User: The target is a WHG domain-containing protein from Actinomycetes.

Target sequence: MDATYATPGTPYERILKAAEAYVRFAAERPHQFRLLADPPNEPGALPGVADLVERHNDKLAAAINDGIADGTINPHLDPTTTATVLWAAMNGVLALHWRADRLRTDDTQVRGFVAAMTELVSAGLRRR

Starting minibinder sequence: MTEKEEDKEFVERFERALERYRREGRRELRENGASPEALRFFEERIDAVADFVEFFKEFYIDN

This is the structural model for those sequences.
């Protein structure tokens, strides 16, 4: 069971790697990430981005569903809802970095919050 | 068709549509006398979408 969790390509690993890659994108492309996470308030500001986000979230949902099917992920989770919640929550954690008040996170705090979020997600996904 | 092949097809269609949108938008802005700042902001938005597409390719297709 534990080796299955750690094996490349498992549903859990796919979800974890997606989160890590998304965080790396945000760190390496902060201006572009900010535009995607907090777009200009006008229709069509980011052409096609909703389709791209939906496809990304469908991949997360498919990984969750595969983990439910193989018994490694909590079967009470709705894959589509869970994927959307994970995406929205990570955006919220990363967005703290550009706040203008005392809630703004610095680089060290961002890493700590991402780590905490990852642990909460792992515990919430795991079959009990 | 495999999931990777479906992702490649989606990305190819998306990239073509994005580049068409960039060309047409750039042309329309210039024809309407848009300032250099307005044109630069338009390009920045398209670049942000393009960078997210590259992230998607790296994570879902190239691995």
């Amino acid at each position: 069971m534990d080796a299955t969790y750690a094996t490349p390509g498992t549903p859990y690993e796919r979800i974890l790697k997606a989160a890590e890659a998304y965080v790396r994108f945000a760190a390496e492309r902060p201006h572009q990430f900010r535009l995607l996470a907090d777009p200009p308030n006008e229709p069509g500001a980011l052409p096609g981005v909703a389709d791209l986000v939906e496809r990304h979230n469908d991949k997360l949902a498919a990984a969750i569903n595969d983990g439910i099917a193989d018994g490694t992920i909590n079967p009470h989770l709705d894959p589509t809802t869970t994927a959307t919640v994970l995406w929205a929550a990570m955006n919220g954690v990363l967005a703290l970095h550009w706040r203008a008040d005392r809630l703004r996170t610095d680089d060290t705090q961002v890493r700590g919050f991402v780590a905490a979020m990852t642990e909460l997600v792992s515990a919430g996904l795991r079959r009990r | 068709m495999t999931e990777k092949e479906e992702d490649k097809e989606f990305v190819e269609r998306f990239e073509r549509a994005l580049e068409r949108y960039r060309r047409e938008g750039r042309r329309e802005l210039r024809e309407n006398g848009a300032s250099p700042e307005a044109l630069r902001f338009f390009e920045e938005r398209i670049d942000a979408v393009a960078d997210f597409v590259e992230f998607f390719k790296e994570f879902y297709i190239d691995n």

All structures and effects on binding discussed here are computed rather than measured. What happens with the binder mutation D7->T?

Reply: It is predicted to diminish binding greatly. D7, in the binder's first helix, forms salt bridges with the target's R55 and K59. Threonine has no charge to offer that basic pair, which probably explains why the candidate cannot be placed reliably on the target. The starting design remains the template.

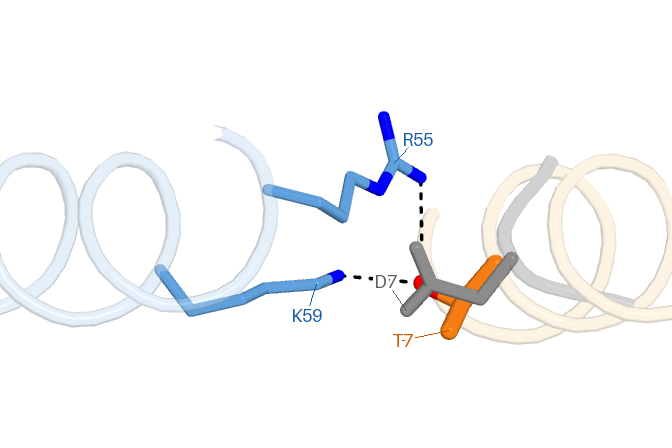
D7->T near the target's R55 and K59, with the old side chain gray, the new one orange and target residues blue. Throughout, dashed lines are the polar contacts of just the one model drawn; the discussion ignores those that don't recur across predictions.

User: What about D7->Y?

Reply: This too is strongly disfavored by the calculation, and no dependable pose emerges. Tyrosine is longer and can form hydrogen bonds, but it is also neutral. With both a small and a large replacement faring badly, the likely requirement is the negative charge, so D7 stays.

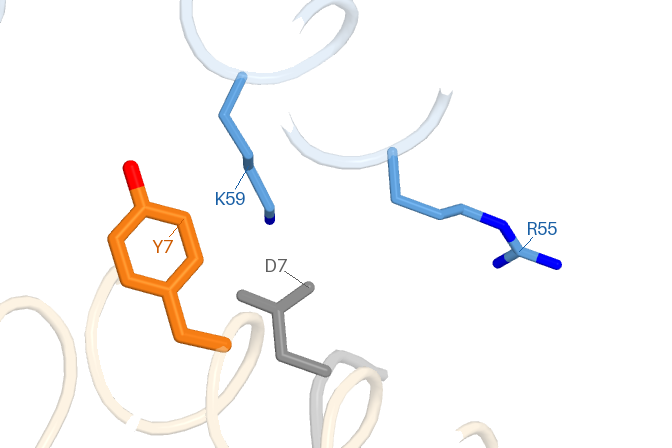
D7->Y with the target's R55 and K59.

User: How does R45->E fare?

Reply: It gives a poorer predicted binder and is dropped. R45, in the binder's second helix, lies against the target's A45 and L46 and hydrogen-bonds to the A45 backbone. Glutamate is shorter and cannot donate that bond, which may matter, although its pose is too uncertain to show what it does instead.

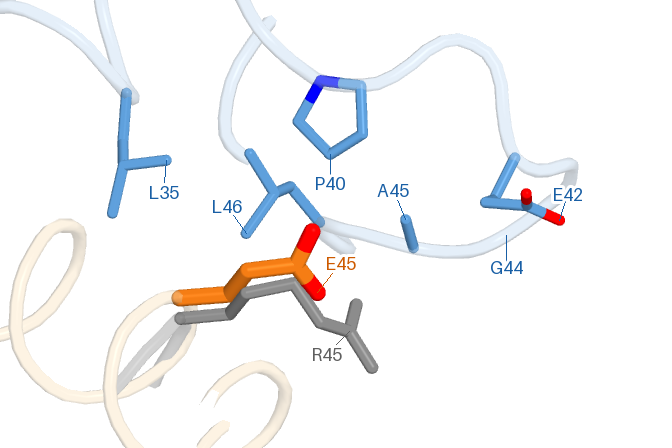
R45->E with nearby target residues, including P40, E42, A45 and L46.

User: And E24->R?

Reply: The mutation is predicted to be harmless, but brings no gain. Neither residue at this first-helix position makes lasting contact with the target, which is presumably why a charge reversal is tolerated. The template keeps E24.

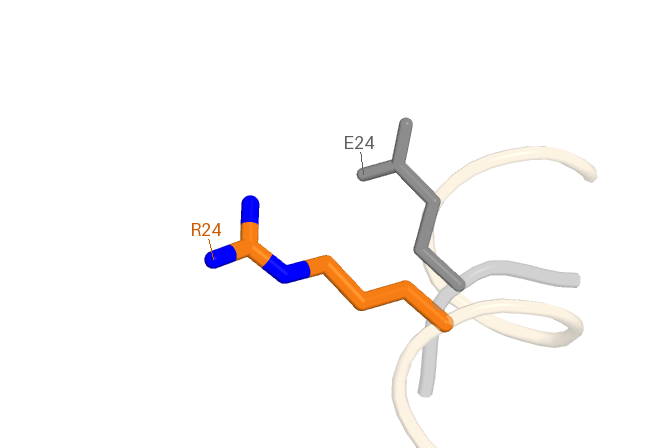
E24->R, with no target residue near enough to be drawn.

User: What does Y60->F do?

Reply: It is computed to be unfavorable. Y60, near the end of the binder's second helix, rests against the target's H56 and K59 and hydrogen-bonds to H56. Phenylalanine keeps the ring but lacks the hydroxyl, and the binding pose becomes uncertain. That suggests the hydrogen bond is useful, and tyrosine is retained.

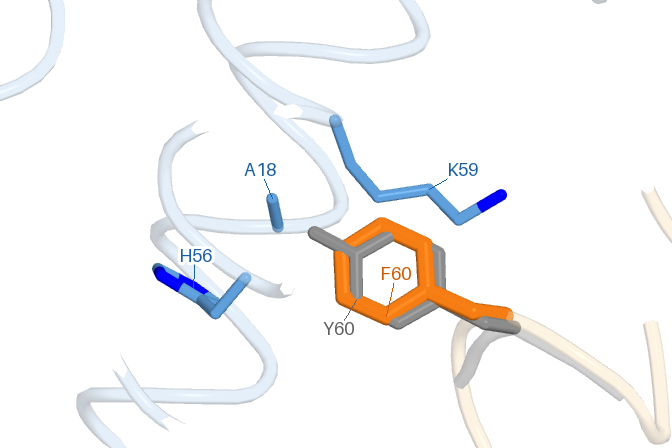
Y60->F with the target's A18, H56 and K59.

User: How about L18->R?

Reply: This candidate is a much poorer predicted binder, with no reliable pose, and is set aside. L18 in the binder's first helix only grazes the target's P47, so that contact hardly explains the size of the effect. The leucine may help hold the binder's helices together, a job that suits a charged arginine badly.

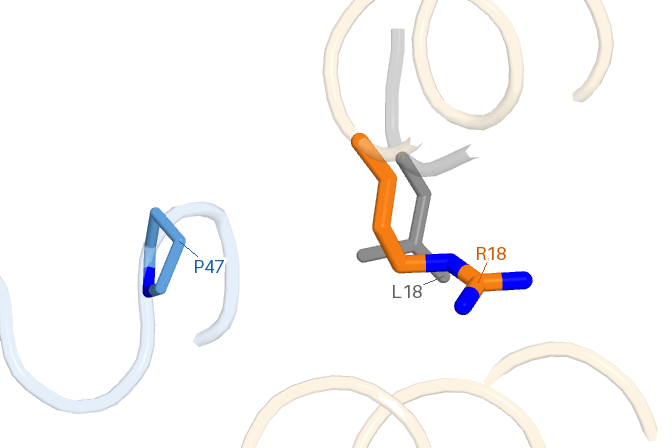
L18->R with the target's P47.

User: What comes of F14->I?

Reply: It is predicted to boost binding and becomes the new template. In the binder's first helix, F14 lies against the target's G48 and L52, whereas isoleucine meets G48 and D51.

The second helix also settles differently. The binder's A48 gains contact with the target's L36, and the binder's V49 with the target's L36 and V49. Meanwhile, the binder's F41 leaves the target's P40, and R45 loses its packing and hydrogen bond with the target's A45. The smaller side chain may allow a better overall seating on the hydrophobic surface.

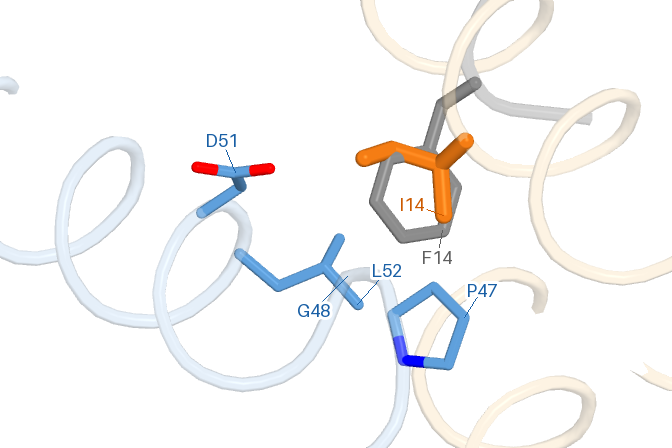
F14->I with the target's P47, G48, D51 and L52.

User: What about D51->A in the binder?

Reply: The calculation favors it, and it joins the template. This second-helix aspartate touches the target's F25, R29 and Q32, with a salt bridge to R29 and a hydrogen bond to Q32. Alanine keeps only the packing against Q32, so lost contacts cannot explain the gain. Possibly, shielding a charge from water beside F25 costs more than the polar bonds return. Alanine also favors a helix more than aspartate does.

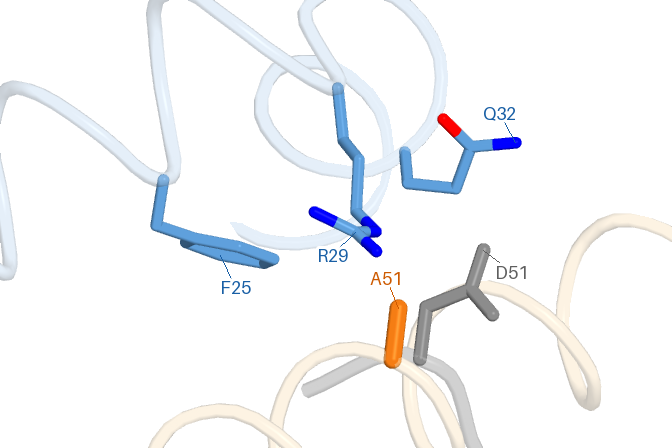
The binder's D51->A with the target's F25, R29 and Q32.

User: Does I46->V change anything?

Reply: It is computed to be about neutral. Both side chains only brush the target's L46 from the binder's second helix, so the missing carbon seems to matter little. I46 stays in the template.

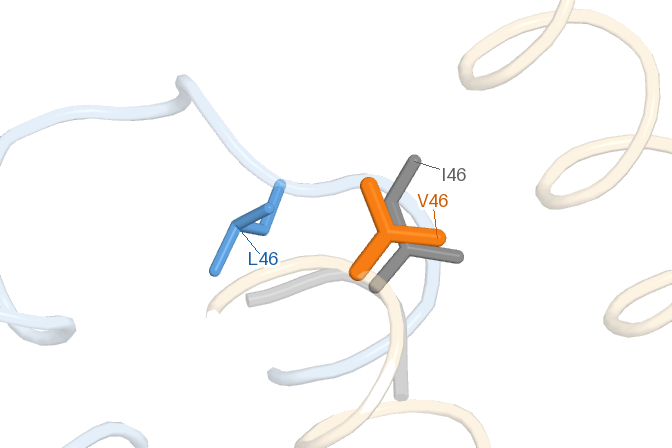
The binder's I46->V with the target's L46.

User: And A48->K?

Reply: That mutation is predicted to be very harmful. The binder's A48 nestles against the target's Q32, L35 and L36. A long, charged lysine probably finds neither room nor a suitable partner among them, and the candidate has no trustworthy pose. Alanine is kept.

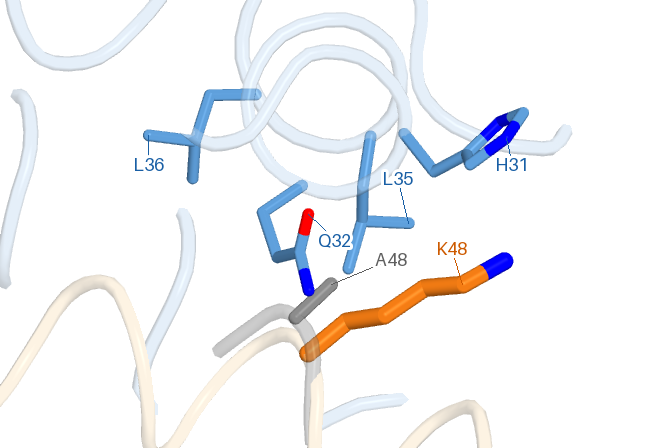
A48->K with the target's H31, Q32, L35 and L36.

User: How does Y60->Q compare with the template?

Reply: It is a poorer predicted binder and is not adopted. Glutamine still lies against the target's K59 but misses the hydrogen bond to H56, and the binder's F52 loses touch with the target's V53. A flexible amide apparently cannot stand in for a hydroxyl held in place by a rigid ring.

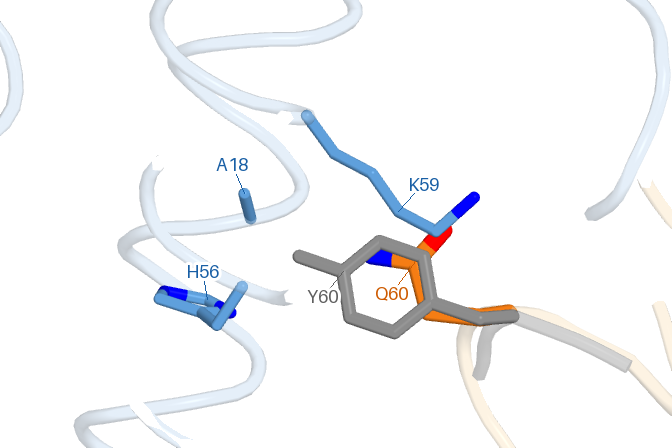
Y60->Q with the target's A18, H56 and K59.

User: What about Y60->R?

Reply: It is computed to be strongly unfavorable, so Y60 stays. Arginine keeps neither the bond to the target's H56 nor the packing on K59, and makes no stable target contact. The binder's F59 also loses the target's K17 and A21, and the binder's Y21 loses a hydrogen bond to the target's A45 backbone. All three replacements lack tyrosine's ring-borne hydroxyl, and arginine may additionally be repelled by K59.

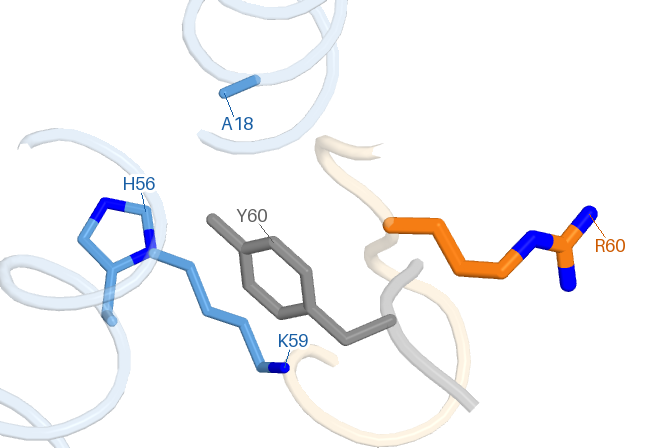
Y60->R with the target's A18, H56 and K59.

User: What happens with E44->D and F59->L together?

Reply: The pair is predicted to be helpful, and both mutations enter the template. In the binder's second helix, D44 merely skims the target's H31 and L35, as E44 does. L59 covers the same target residues as F59, namely K17, A18 and A21.

The binder's F55 and Y60 both gain packing against the target's H56, while Y21 loses its bond to the target's A45 backbone. A slimmer leucine might let that end of the helix sit closer, but neither mutation is tested alone, so neither can be given the credit.

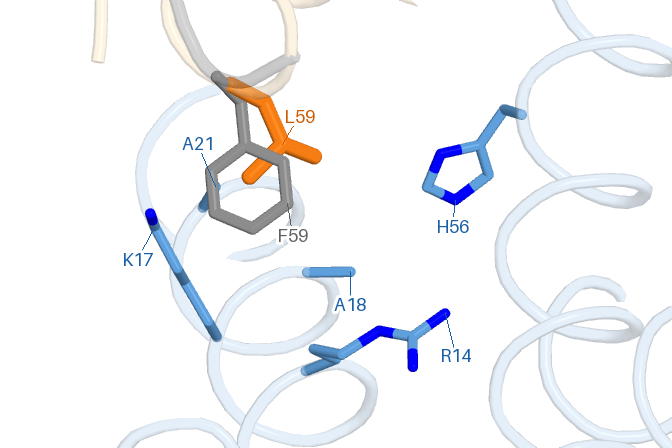
F59->L with the target's R14, K17, A18, A21 and H56.

User: How does E6->R do?

Reply: It is predicted to leave binding about the same. E6, in the binder's first helix, has only marginal contact with the target's R55. Arginine brings a positive charge near that residue without an evident penalty, perhaps because flexible side chains at the rim remain screened by water. E6 is retained.

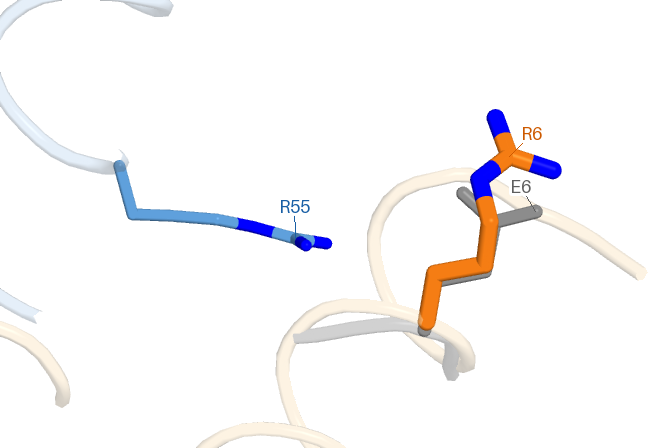
E6->R with the target's R55.

User: What about I14->L?

Reply: It is disfavored by the calculation, and I14 stays. The template's isoleucine rests on the target's G48. Leucine also reaches L52, and the binder's R13 is no longer close to the target's like-charged R55. Those changes sound helpful and do not explain the result. Since isoleucine outperforms both leucine and phenylalanine, its branching close to the backbone may simply fit best.

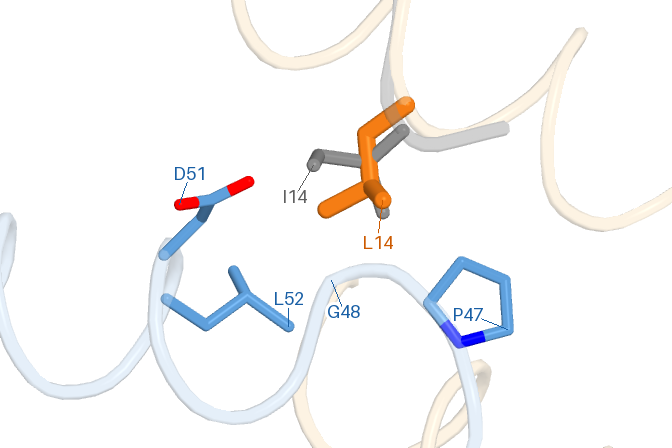
I14->L with the target's P47, G48, D51 and L52.

User: And F10->Y?

Reply: It is predicted to diminish binding sharply, so F10 is kept. This first-helix ring packs against the target's D51, L52 and R55. Tyrosine retains D51 and R55 but loses L52. The binder's I14 picks up L52 and R13 moves away from R55, yet the binder's V53 also loses L52, and Y21 loses the target's L46. The added hydroxyl seems to disturb a close hydrophobic fit.

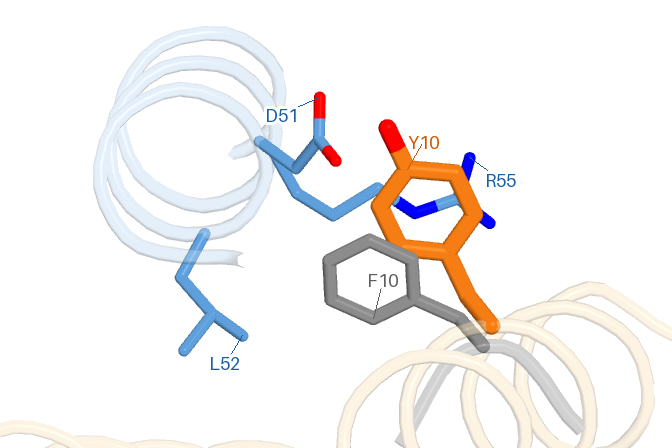
F10->Y with the target's D51, L52 and R55.

User: What does F56->Y do?

Reply: It is computed to be unfavorable and is not carried forward. At this second-helix position, both rings lie against the target's L52 and R55, and tyrosine adds a hydrogen bond to R55. The contacts therefore show no obvious defect. The new bond may not repay the cost of drawing the hydroxyl out of water.

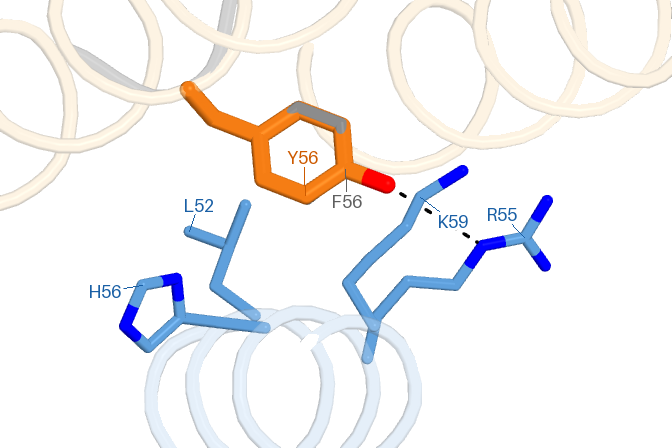
F56->Y with the target's L52, R55, H56 and K59.

User: Which design comes out best overall?

Reply: The template carrying F14->I, E44->D, D51->A and F59->L. It is a far better predicted binder than the starting design, and its interface is modelled with confidence.

Final sequence: MTEKEEDKEFVERIERALERYRREGRRELRENGASPEALRFFEDRIDAVAAFVEFFKELYIDN

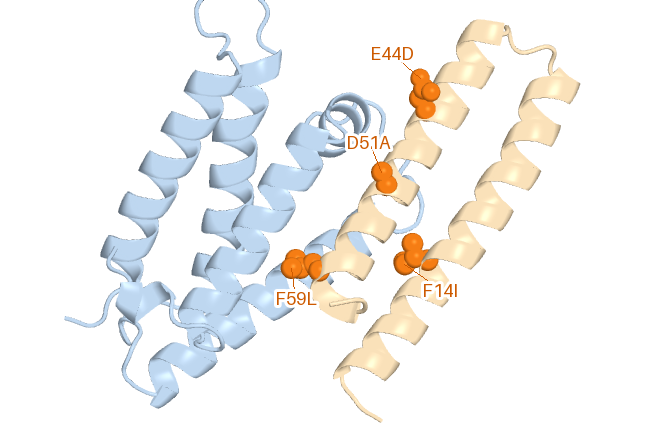
The final complex, with the target pale blue, the binder pale orange and side chains that differ from the start as orange spheres.

User: What does this target want from a binder?

Reply: The predictions favor a closely fitted hydrophobic face with a few well-placed polar groups. The binder's F52 and F55 cover a patch including the target's Y22, F25 and A21, while F10, V53 and F56 gather around the target's L52. The binder's V49, Y21 and R45 meet the target's L46, and L59 lies over K17, A18 and A21. Of these, F52, F55, V53, V49 and Y21 are never mutated, so their importance is inferred from contacts alone.

Among the binder residues tested, the calculation prefers plain phenylalanine at 10 and 56, isoleucine at 14 and small alanines at 48 and 51. It also favors aspartate at 7, which joins the binder's E3 in pairing with the target's basic K59 and reaches R55 as well, and tyrosine at 60 for its hydrogen bond to the target's H56. Binder positions 6, 24 and 46 tolerate the changes tried.

The predictions argue against neutralizing D7, reversing the charge of R45, putting long basic side chains at 18, 48 or 60, and adding hydroxyls to the rings at 10 and 56. An extra contact is not enough in itself: here, a side chain that fits its surroundings can be favored over one that makes more bonds.